# Side-chain swaps in a minibinder against Salvia divinorum glutathione S-transferase

The target was glutathione S-transferase from Salvia divinorum.

Target sequence: MGAHGPSILPTDPDNRATARFWAAFVDDKLVSLLGQIWAAEGEKANALVFEKAIEAFVLLEEAFIICSKGKAFFGGDDVGYLDIALGSFIGSIRVIEMMNGTKILDEAKTPHLAGWAERLYSDSLVKDVMLDPHELLEAHKKIQAMSKAASD

Starting binder sequence: SRVTVTFTLRRDADGDWVVESVEAPPGAVMFESAARLLLLAYARSDDPESRDLLLGRVRNLISIGLGPRRPAAVDVTVDTLPDGSLRFRFEV

Modelled complex:
């Protein structure tokens, strides 16, 4: 059976552990933010949620510099596991920013991640799969409207 | 009553994995795009560790997208269909 290329996790044990650590960090820090967006039901998320998200991205900026070693992605020249793990949330983060008029993935604070996010959305693996953030915003607005109408 | 989100992935004529269909209630639509990326990464990887991690991520997204109360577990079933397609069913 024609399997695709090698594992998206690094083969080197230390690099593999690092990728897994930072992906888990993303889950632990960003899942709460997404849940709080749903709980807001048309209200802005509170400042603490934004502070936590910004802090998480500042730490991920440092991780990017170390992991990428000057290359385009966390995985180096190619999209790897950590790129996918963090990248899967970028659309939602942009929607949150647009809805609240606030930056989380802020070019001024995390310029390398801001550039990375643009490169990821242009990548051939990603560009045909993930919706543009403005399309996601419209979908989110419909879900919020439906959720309010269906809250029983 | 039971809520099910189903993704079906198939190989196209060039042998590349694509998302063939998604069956989800409206509440999952925001995370559908992210789930598509994660499941395509699953299909492209033959590493069991990567696959387990990717499924876990999709389970979390489904849990968040389907309701204000996160269920204790989102069950996942992965089937290889006779034509080689992969069907992912997430059940709450």
């Amino acid at each position: 059976m024609g399997a695709h290329g090698p594992s998206i996790l690094p083969t080197d044990p230390d690099n593999r552990a690092t990728a897994r650590f930072w992906a888990a960090f993303v889950d632990d820090k960003l899942v709460s933010l997404l849940g709080q967006i749903w709980a807001a039901e048309g209200e802005k998320a509170n400042a603490l949620v934004f502070e936590k998200a910004i802090e998480a991205f500042v730490l991920l900026e440092e991780a990017f510099i170390i992991c990428s070693k000057g290359k385009a992605f966390f995985g180096g020249d190619d999209v790897g596991y950590l790129d996918i793990a963090l990248g899967s949330f970028i659309g939602s983060i942009r929607v949150i920013e647009m809805m609240n008029g606030t930056k989380i993935l802020d070019e001024a604070k995390t310029p390398h991640l801001a550039g990375w996010a643009e490169r990821l959305y242009s990548d051939s693996l990603v560009k045909d799969v993930m919706l543009d953030p403005h399309e996601l915003l419209e979908a989110h607005k419909k879900i919020q409207a439906m959720s309010k109408a269906a809250s029983d | 009553s039971r809520v099910t989100v189903t993704f079906t992935l198939r190989r196209d004529a060039d042998g590349d994995w694509v998302v063939e269909s998604v069956e989800a209630p409206p509440g999952a639509v925001m995370f559908e795009s992210a789930a598509r990326l994660l499941l395509l990464a699953y299909a492209r990887s033959d590493d069991p560790e990567s696959r387990d991690l990717l499924l876990g991520r999709v389970r979390n997204l489904i849990s968040i997208g389907l309701g204000p109360r996160r269920p204790a577990a989102v069950d996942v079933t992965v089937d290889t269909l006779p034509d080689g397609s992969l069907r992912f069913r997430f059940e709450v």

Every structure and every effect on binding described here came from computation, not from experiment.

## S50V

The S50V swap, in helix 2 of the binder, improved predicted affinity. Serine had rested against target Leu9 alone, whereas valine reached both Ile8 and Leu9, suggesting that this greasy stretch of target loop preferred a nonpolar partner. Binder Asp47 also gained a hydrogen bond to target Ser7, while binder Arg57 lost one to target Tyr81. This design became the incumbent.

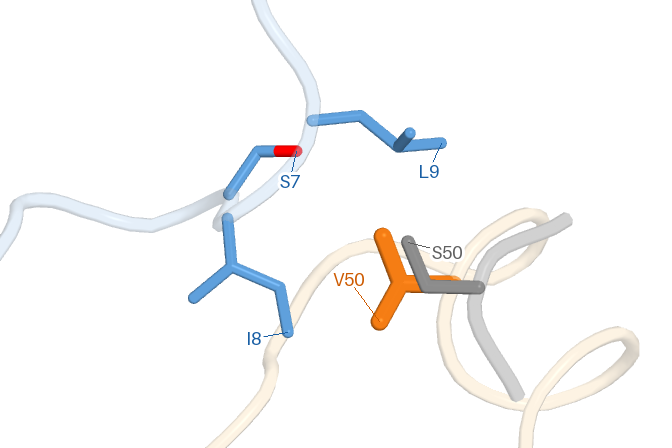
S50V beside target Ser7, Ile8 and Leu9, with the old side chain gray, the new one orange and target residues blue. These views use one predicted model apiece and draw its polar contacts as dashes; a bond that most other predictions lack is treated as absent in the text.

## M30T, A34G and R57A

There was reason to expect that M30T, A34G and R57A together strengthened binding. In helix 1, binder Thr30 kept target Trp38 and Ser92 but gave up Val95 and Leu136, and Gly34 only grazed target Ser88. In helix 2, Ala57 surrendered the arginine's salt bridge to target Asp27.

New contacts formed elsewhere, including binder Leu38 with target Ile84 and binder Asn60 with target Val31. Smaller side chains may have let the helices settle differently, although no individual swap could be credited. All three were carried forward.

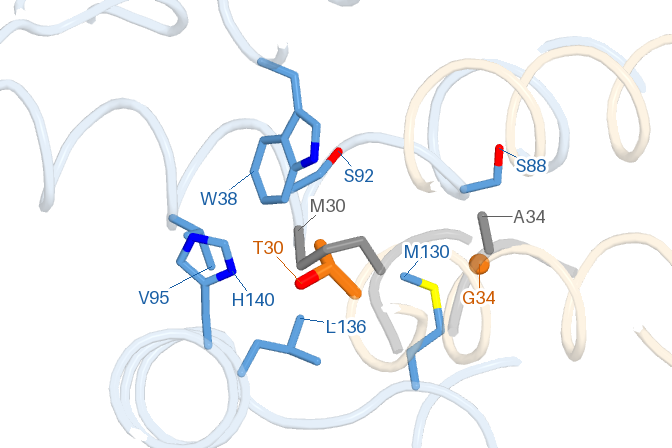
M30T and A34G near target Trp38, Ser88, Ser92 and Met130.

## G34P, A43L, R44E and L61V

With G34P, A43L, R44E and L61V, the binder was predicted to bind less strongly. Its Pro34 pressed against target Ser88 and its Val61 retained target Phe89, while Leu43 and Glu44 had no lasting partners. Proline lacks the amide hydrogen needed for helical hydrogen bonding, so strain in helix 1 was one possible cause. The incumbent stood.

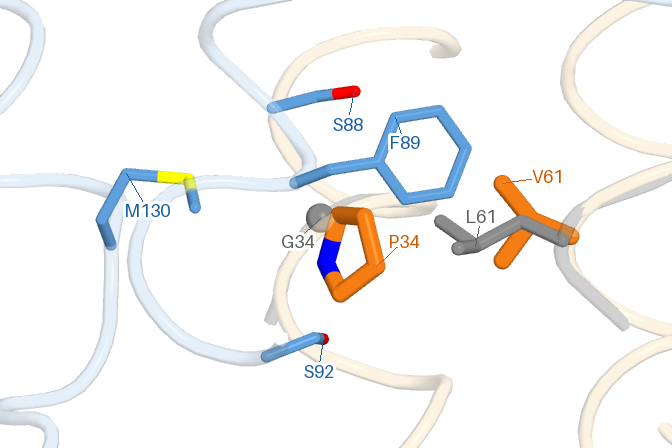
G34P and L61V with target Ser88, Phe89, Ser92 and Met130.

## L37I, A43Y, R51Y and N60I

The next design combined L37I, A43Y, R51Y and N60I, and predicted affinity fell sharply. In the incumbent, Leu37 had nestled among target Ile84, Val126 and Met130, Asn60 had met target Val31, and positions 43 and 51 had made no stable contact. The variant could not be placed reliably on the target, so its contacts offered no explanation. It was discarded.

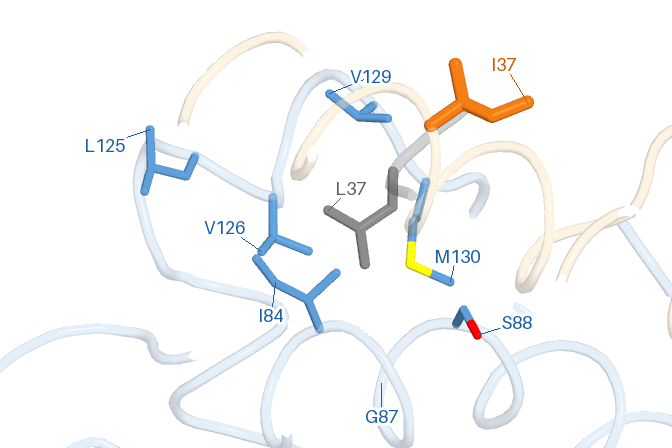
L37I, overlaid on the earlier design's pose, near target Ile84, Val126 and Met130.

## R11H

R11H was expected to make binding neither stronger nor weaker. Arg11, on the binder's first strand, had only brushed target His4, and histidine made no persistent contact. There was apparently little to lose at this peripheral site, and the incumbent was kept.

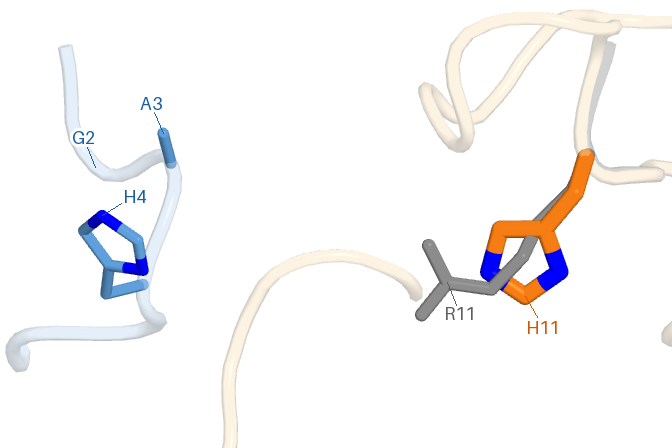
R11H near target Gly2, Ala3 and His4.

## L54P

Carrying L54P, the binder was predicted to hold the target less tightly, and the swap was dropped. Proline lay against target Tyr81 as leucine had, so the contacts did not explain the decline. A proline within helix 2 may have distorted the backbone that presented neighboring side chains.

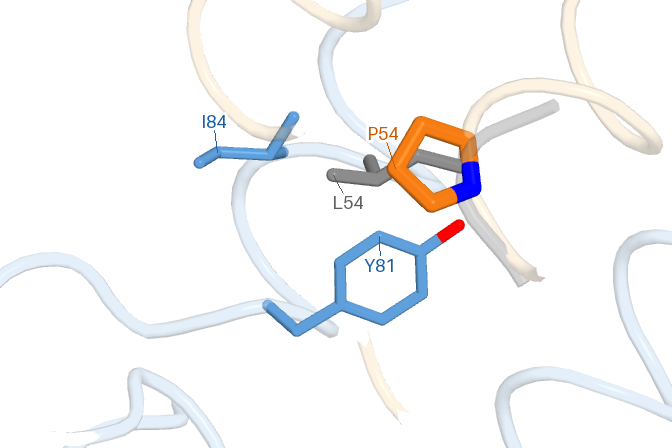
L54P beside target Tyr81 and Ile84.

## L53E

The L53E swap in helix 2 lowered computed affinity. Glutamate stayed against target Tyr81 and added a salt bridge to target Arg20, but the backbone hydrogen bond to Tyr81 disappeared, and binder Asp47 and Glu49 lost packing with target Ser7 and Leu9, respectively. The added charge pair seemingly could not replace leucine's nonpolar fit beside the aromatic ring. Leu53 was retained.

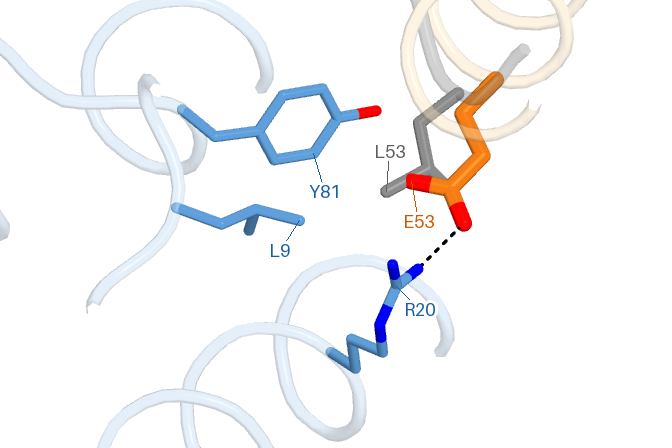
L53E with target Leu9, Arg20 and Tyr81.

## W17Y, P26S, R44I and L54F

W17Y, P26S, R44I and L54F together gave reason to expect much weaker binding. Binder position 17 remained off the interface, and positions 26 and 44 remained marginal. Phe54 extended beyond target Tyr81 to Ile8 and Ile84, while binder Leu38 lost its own contact with that Ile84. The larger ring may have crowded its neighbors, but its effect was not isolated. None of the swaps was kept.

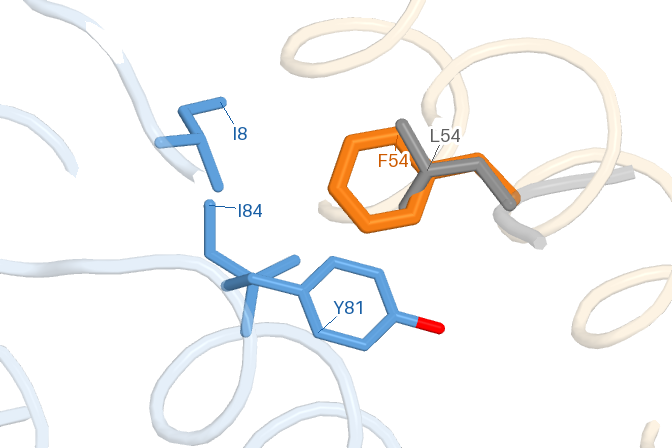
L54F among target Ile8, Tyr81 and Ile84.

## A28V, T30I, A35M and G67S

Edited by A28V, T30I, A35M and G67S, the binder was predicted to bind more strongly. Only Ile30 touched the target consistently, keeping threonine's contacts with target Trp38 and Ser92 and adding His140. A larger hydrophobic side chain plausibly suited these rings.

Binder Pro68, next to the new Ser67, also came to rest on target Trp38, so indirect contributions from the other swaps remained possible. The design became the incumbent with all four.

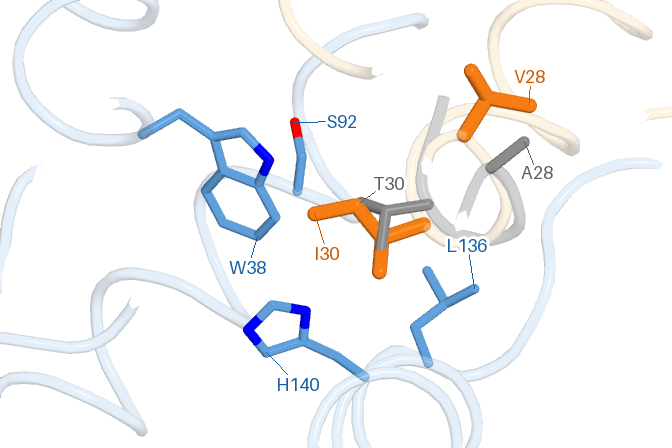
T30I and A28V, shown with target Trp38, Ser92, Leu136 and His140.

## F31W

F31W, in helix 1, left predicted affinity about the same. Phenylalanine had contacted target Trp38 and Ser92, and tryptophan additionally reached Phe89 and Ile96. The wider footprint brought no evident benefit, and the swap was not adopted.

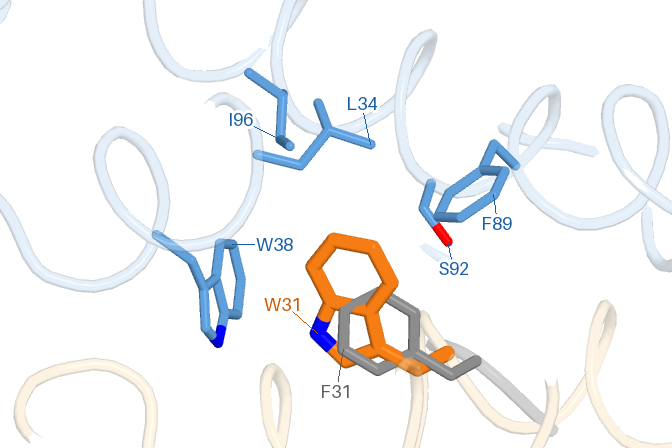
F31W among target Trp38, Phe89, Ser92 and Ile96.

## D16S, G34A, L37I and S45L

Combining D16S, G34A, L37I and S45L was expected to weaken binding. Binder Ser16 stayed clear of the interface, Ala34 met target Ser88 and Phe89, and Leu45 found target Ile8. Ile37 kept target Val126 but exchanged Ile84 and Met130 for Ser88 and Val129.

Both designs containing L37I had now fared poorly, suggesting that branching near the backbone fitted badly there, although neither tested that swap alone. The incumbent remained.

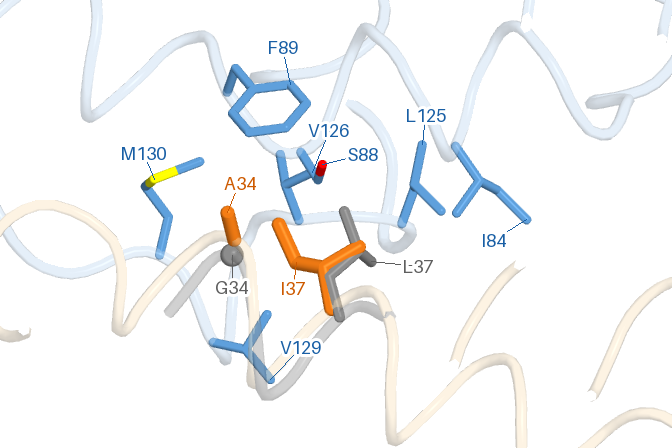
L37I and G34A with target Ile84, Ser88, Phe89, Val126, Val129 and Met130.

## F31Y

With F31Y, the binder was predicted to bind about as strongly as before. Tyrosine kept target Ser92, but both it and binder Ile64 lost contact with target Trp38. Together with the tryptophan result, this suggested that position 31 tolerated different aromatic rings. Phenylalanine stayed.

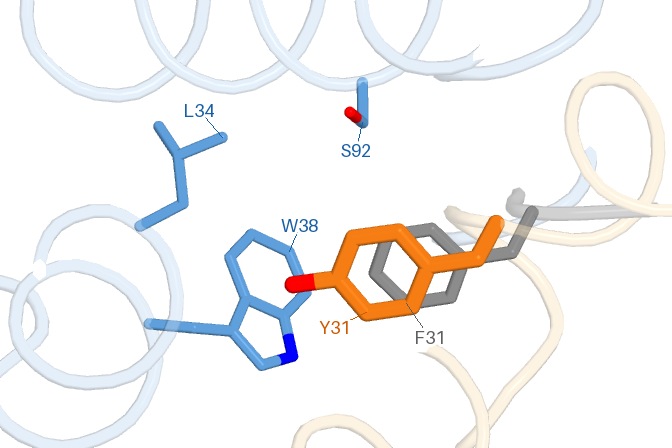
F31Y near target Leu34, Trp38 and Ser92.

## R44D

The charge reversal R44D roughly maintained modelled affinity. Arg44, at the end of binder helix 1, had merely skimmed target Ala3, and aspartate found no regular partner. Charge appeared to matter little here, making R44E a less likely cause of the earlier decline. The incumbent was unchanged.

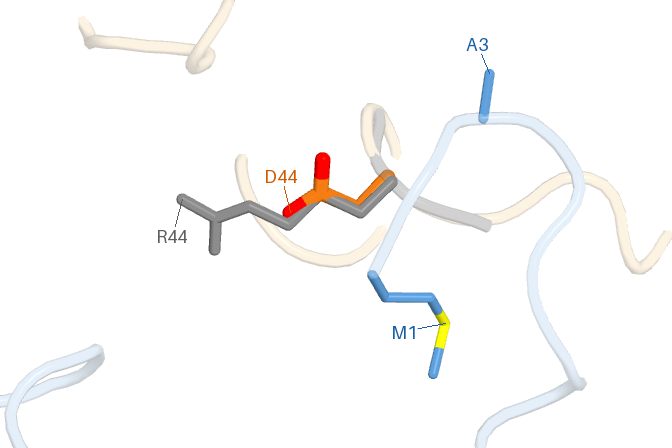
R44D near target Met1 and Ala3.

## L53V

There was reason to expect that L53V weakened binding. Valine still touched target Tyr81, but binder Glu49 lost its contact with target Leu9 and its salt bridge to target Arg16, and gains along helix 1 did not compensate. Since glutamate had also fared worse, position 53 probably depended on leucine's shape as well as its hydrophobicity. The swap was rejected.

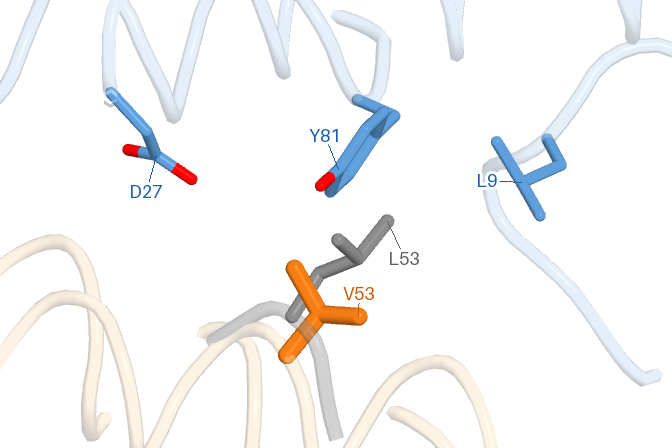
L53V with target Leu9, Asp27 and Tyr81.

## L37F, A41V, D47Y and L61Y

Given L37F, A41V, D47Y and L61Y, the binder was predicted to bind far less strongly. Its Phe37 added target Ser88 and Val129, Val41 kept target Ile84, and Tyr61 formed hydrogen bonds with target Ser88 and the Phe89 backbone. In the binder loop, however, Tyr47 forfeited the salt bridge to target Arg16 and the hydrogen bond to target Ser7. Either that loss or crowding by larger side chains could have outweighed the gains, and the design was set aside.

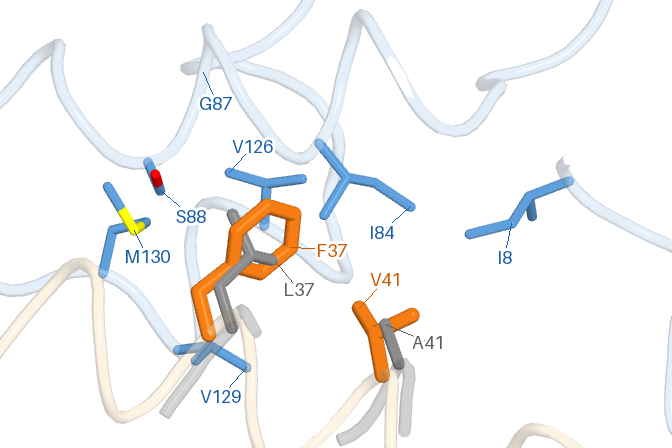
L37F and A41V among target Ile84, Ser88, Val126, Val129 and Met130.

## V29S, S33K and R36Q

The helix 1 swaps V29S, S33K and R36Q left computed affinity essentially level. Ser29 made only glancing contact with target Ile143, where valine had sat closely. Lys33 lay along target Met130 and Leu131 as serine had, and Gln36, like arginine, hardly reached target Val129. This edge of the helix appeared permissive, though offsetting effects were possible. The incumbent was retained.

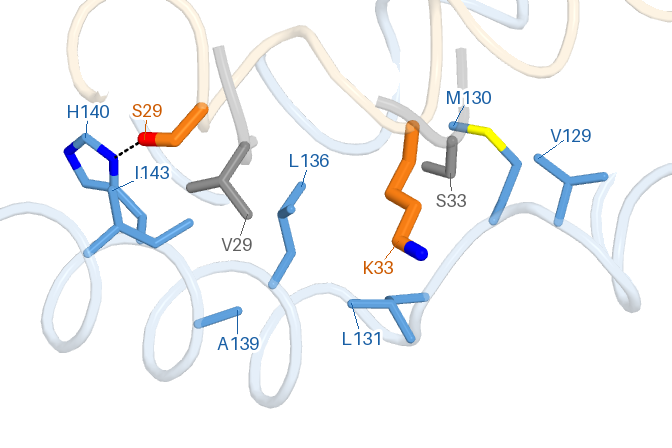
S33K and V29S near target Met130, Leu131, Leu136, His140 and Ile143.

## R11K, L38E and L54M

R11K, L38E and L54M were together expected to make binding weaker. Binder Lys11 remained out of contact. Glu38 gained a hydrogen bond to target Ser88 but lost leucine's contact with target Ile84, which binder Met54 now reached alongside target Tyr81. Partly burying a carboxylate by this hydrophobic surface may have cost more than the hydrogen bond returned, although Met54 could also have contributed. The swaps were dropped.

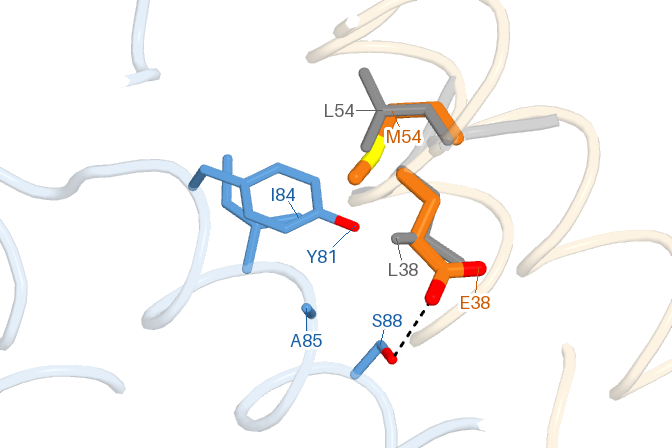
L38E and L54M with target Tyr81, Ile84, Ala85 and Ser88.

## I30L, L54W and P68V

With I30L, L54W and P68V, the binder was predicted to bind less tightly. Its Leu30 traded target His140 for Val95 and Leu136, Trp54 spread from target Tyr81 onto Ile8, Ile84 and Ala85, and Val68 lost proline's contacts with target Trp38 and Ala39. Binder Asp47 also disengaged from target Ser7, echoing the packing lost in the Phe54 design. A bulky ring at position 54 may have displaced the nearby loop, but the causes could not be separated. The incumbent stood.

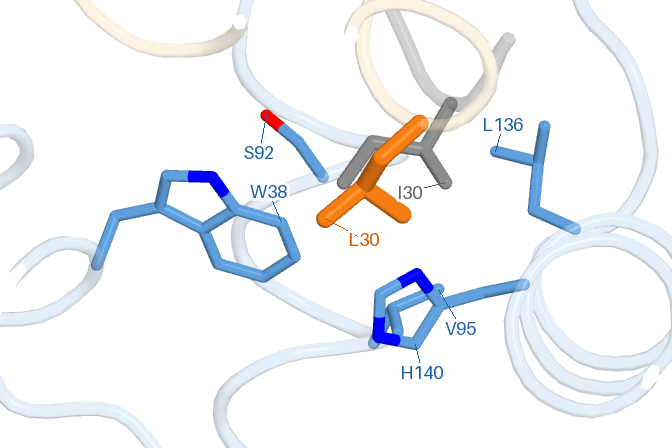
I30L among target Trp38, Ser92, Val95, Leu136 and His140.

## The final design and what the predictions favored

The best design carried A28V, M30I (by way of threonine), A34G, A35M, S50V, R57A and G67S. Its predicted binding was far better than that of the starting design, and its interface was modelled with confidence.

Final binder sequence: SRVTVTFTLRRDADGDWVVESVEAPPGVVIFESGMRLLLLAYARSDDPEVRDLLLGAVRNLISIGLSPRRPAAVDVTVDTLPDGSLRFRFEV

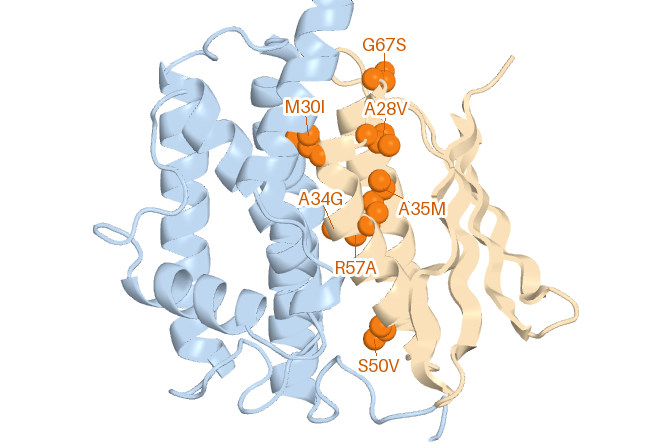
The final complex, with the target pale blue, the binder pale orange and side chains that differ from the start as orange spheres.

The predictions favored a hydrophobic face of moderately sized side chains across both binder helices. In helix 1, Leu37, Leu38 and Ala41 gathered around target Ile84, with Leu37 extending to target Val126 and Met130. In helix 2, Leu53 and Leu54 covered target Tyr81, and Leu61 met target Phe89. Single swaps most clearly supported leucine at position 53 and valine over serine at position 50, facing target Ile8 and Leu9. Small residues at positions 34 and 57 were favored only as part of a group.

At one end of this face, binder Ile30, Phe31, Ile64 and Pro68 surrounded target Trp38, and other aromatics served about equally at position 31. At the other, the acidic binder residues Asp47 and Glu49 paired with target Arg16, and Glu49 also with target Arg20.

The predictions disfavored proline within the helices and glutamate or valine at binder position 53. Less certainly, because the swaps came in combination, they argued against large rings at 54, a charge at 38, and replacing Leu37 or Asp47. Extra contacts alone were a poor guide to predicted affinity, which often fell when they came at the expense of existing ones.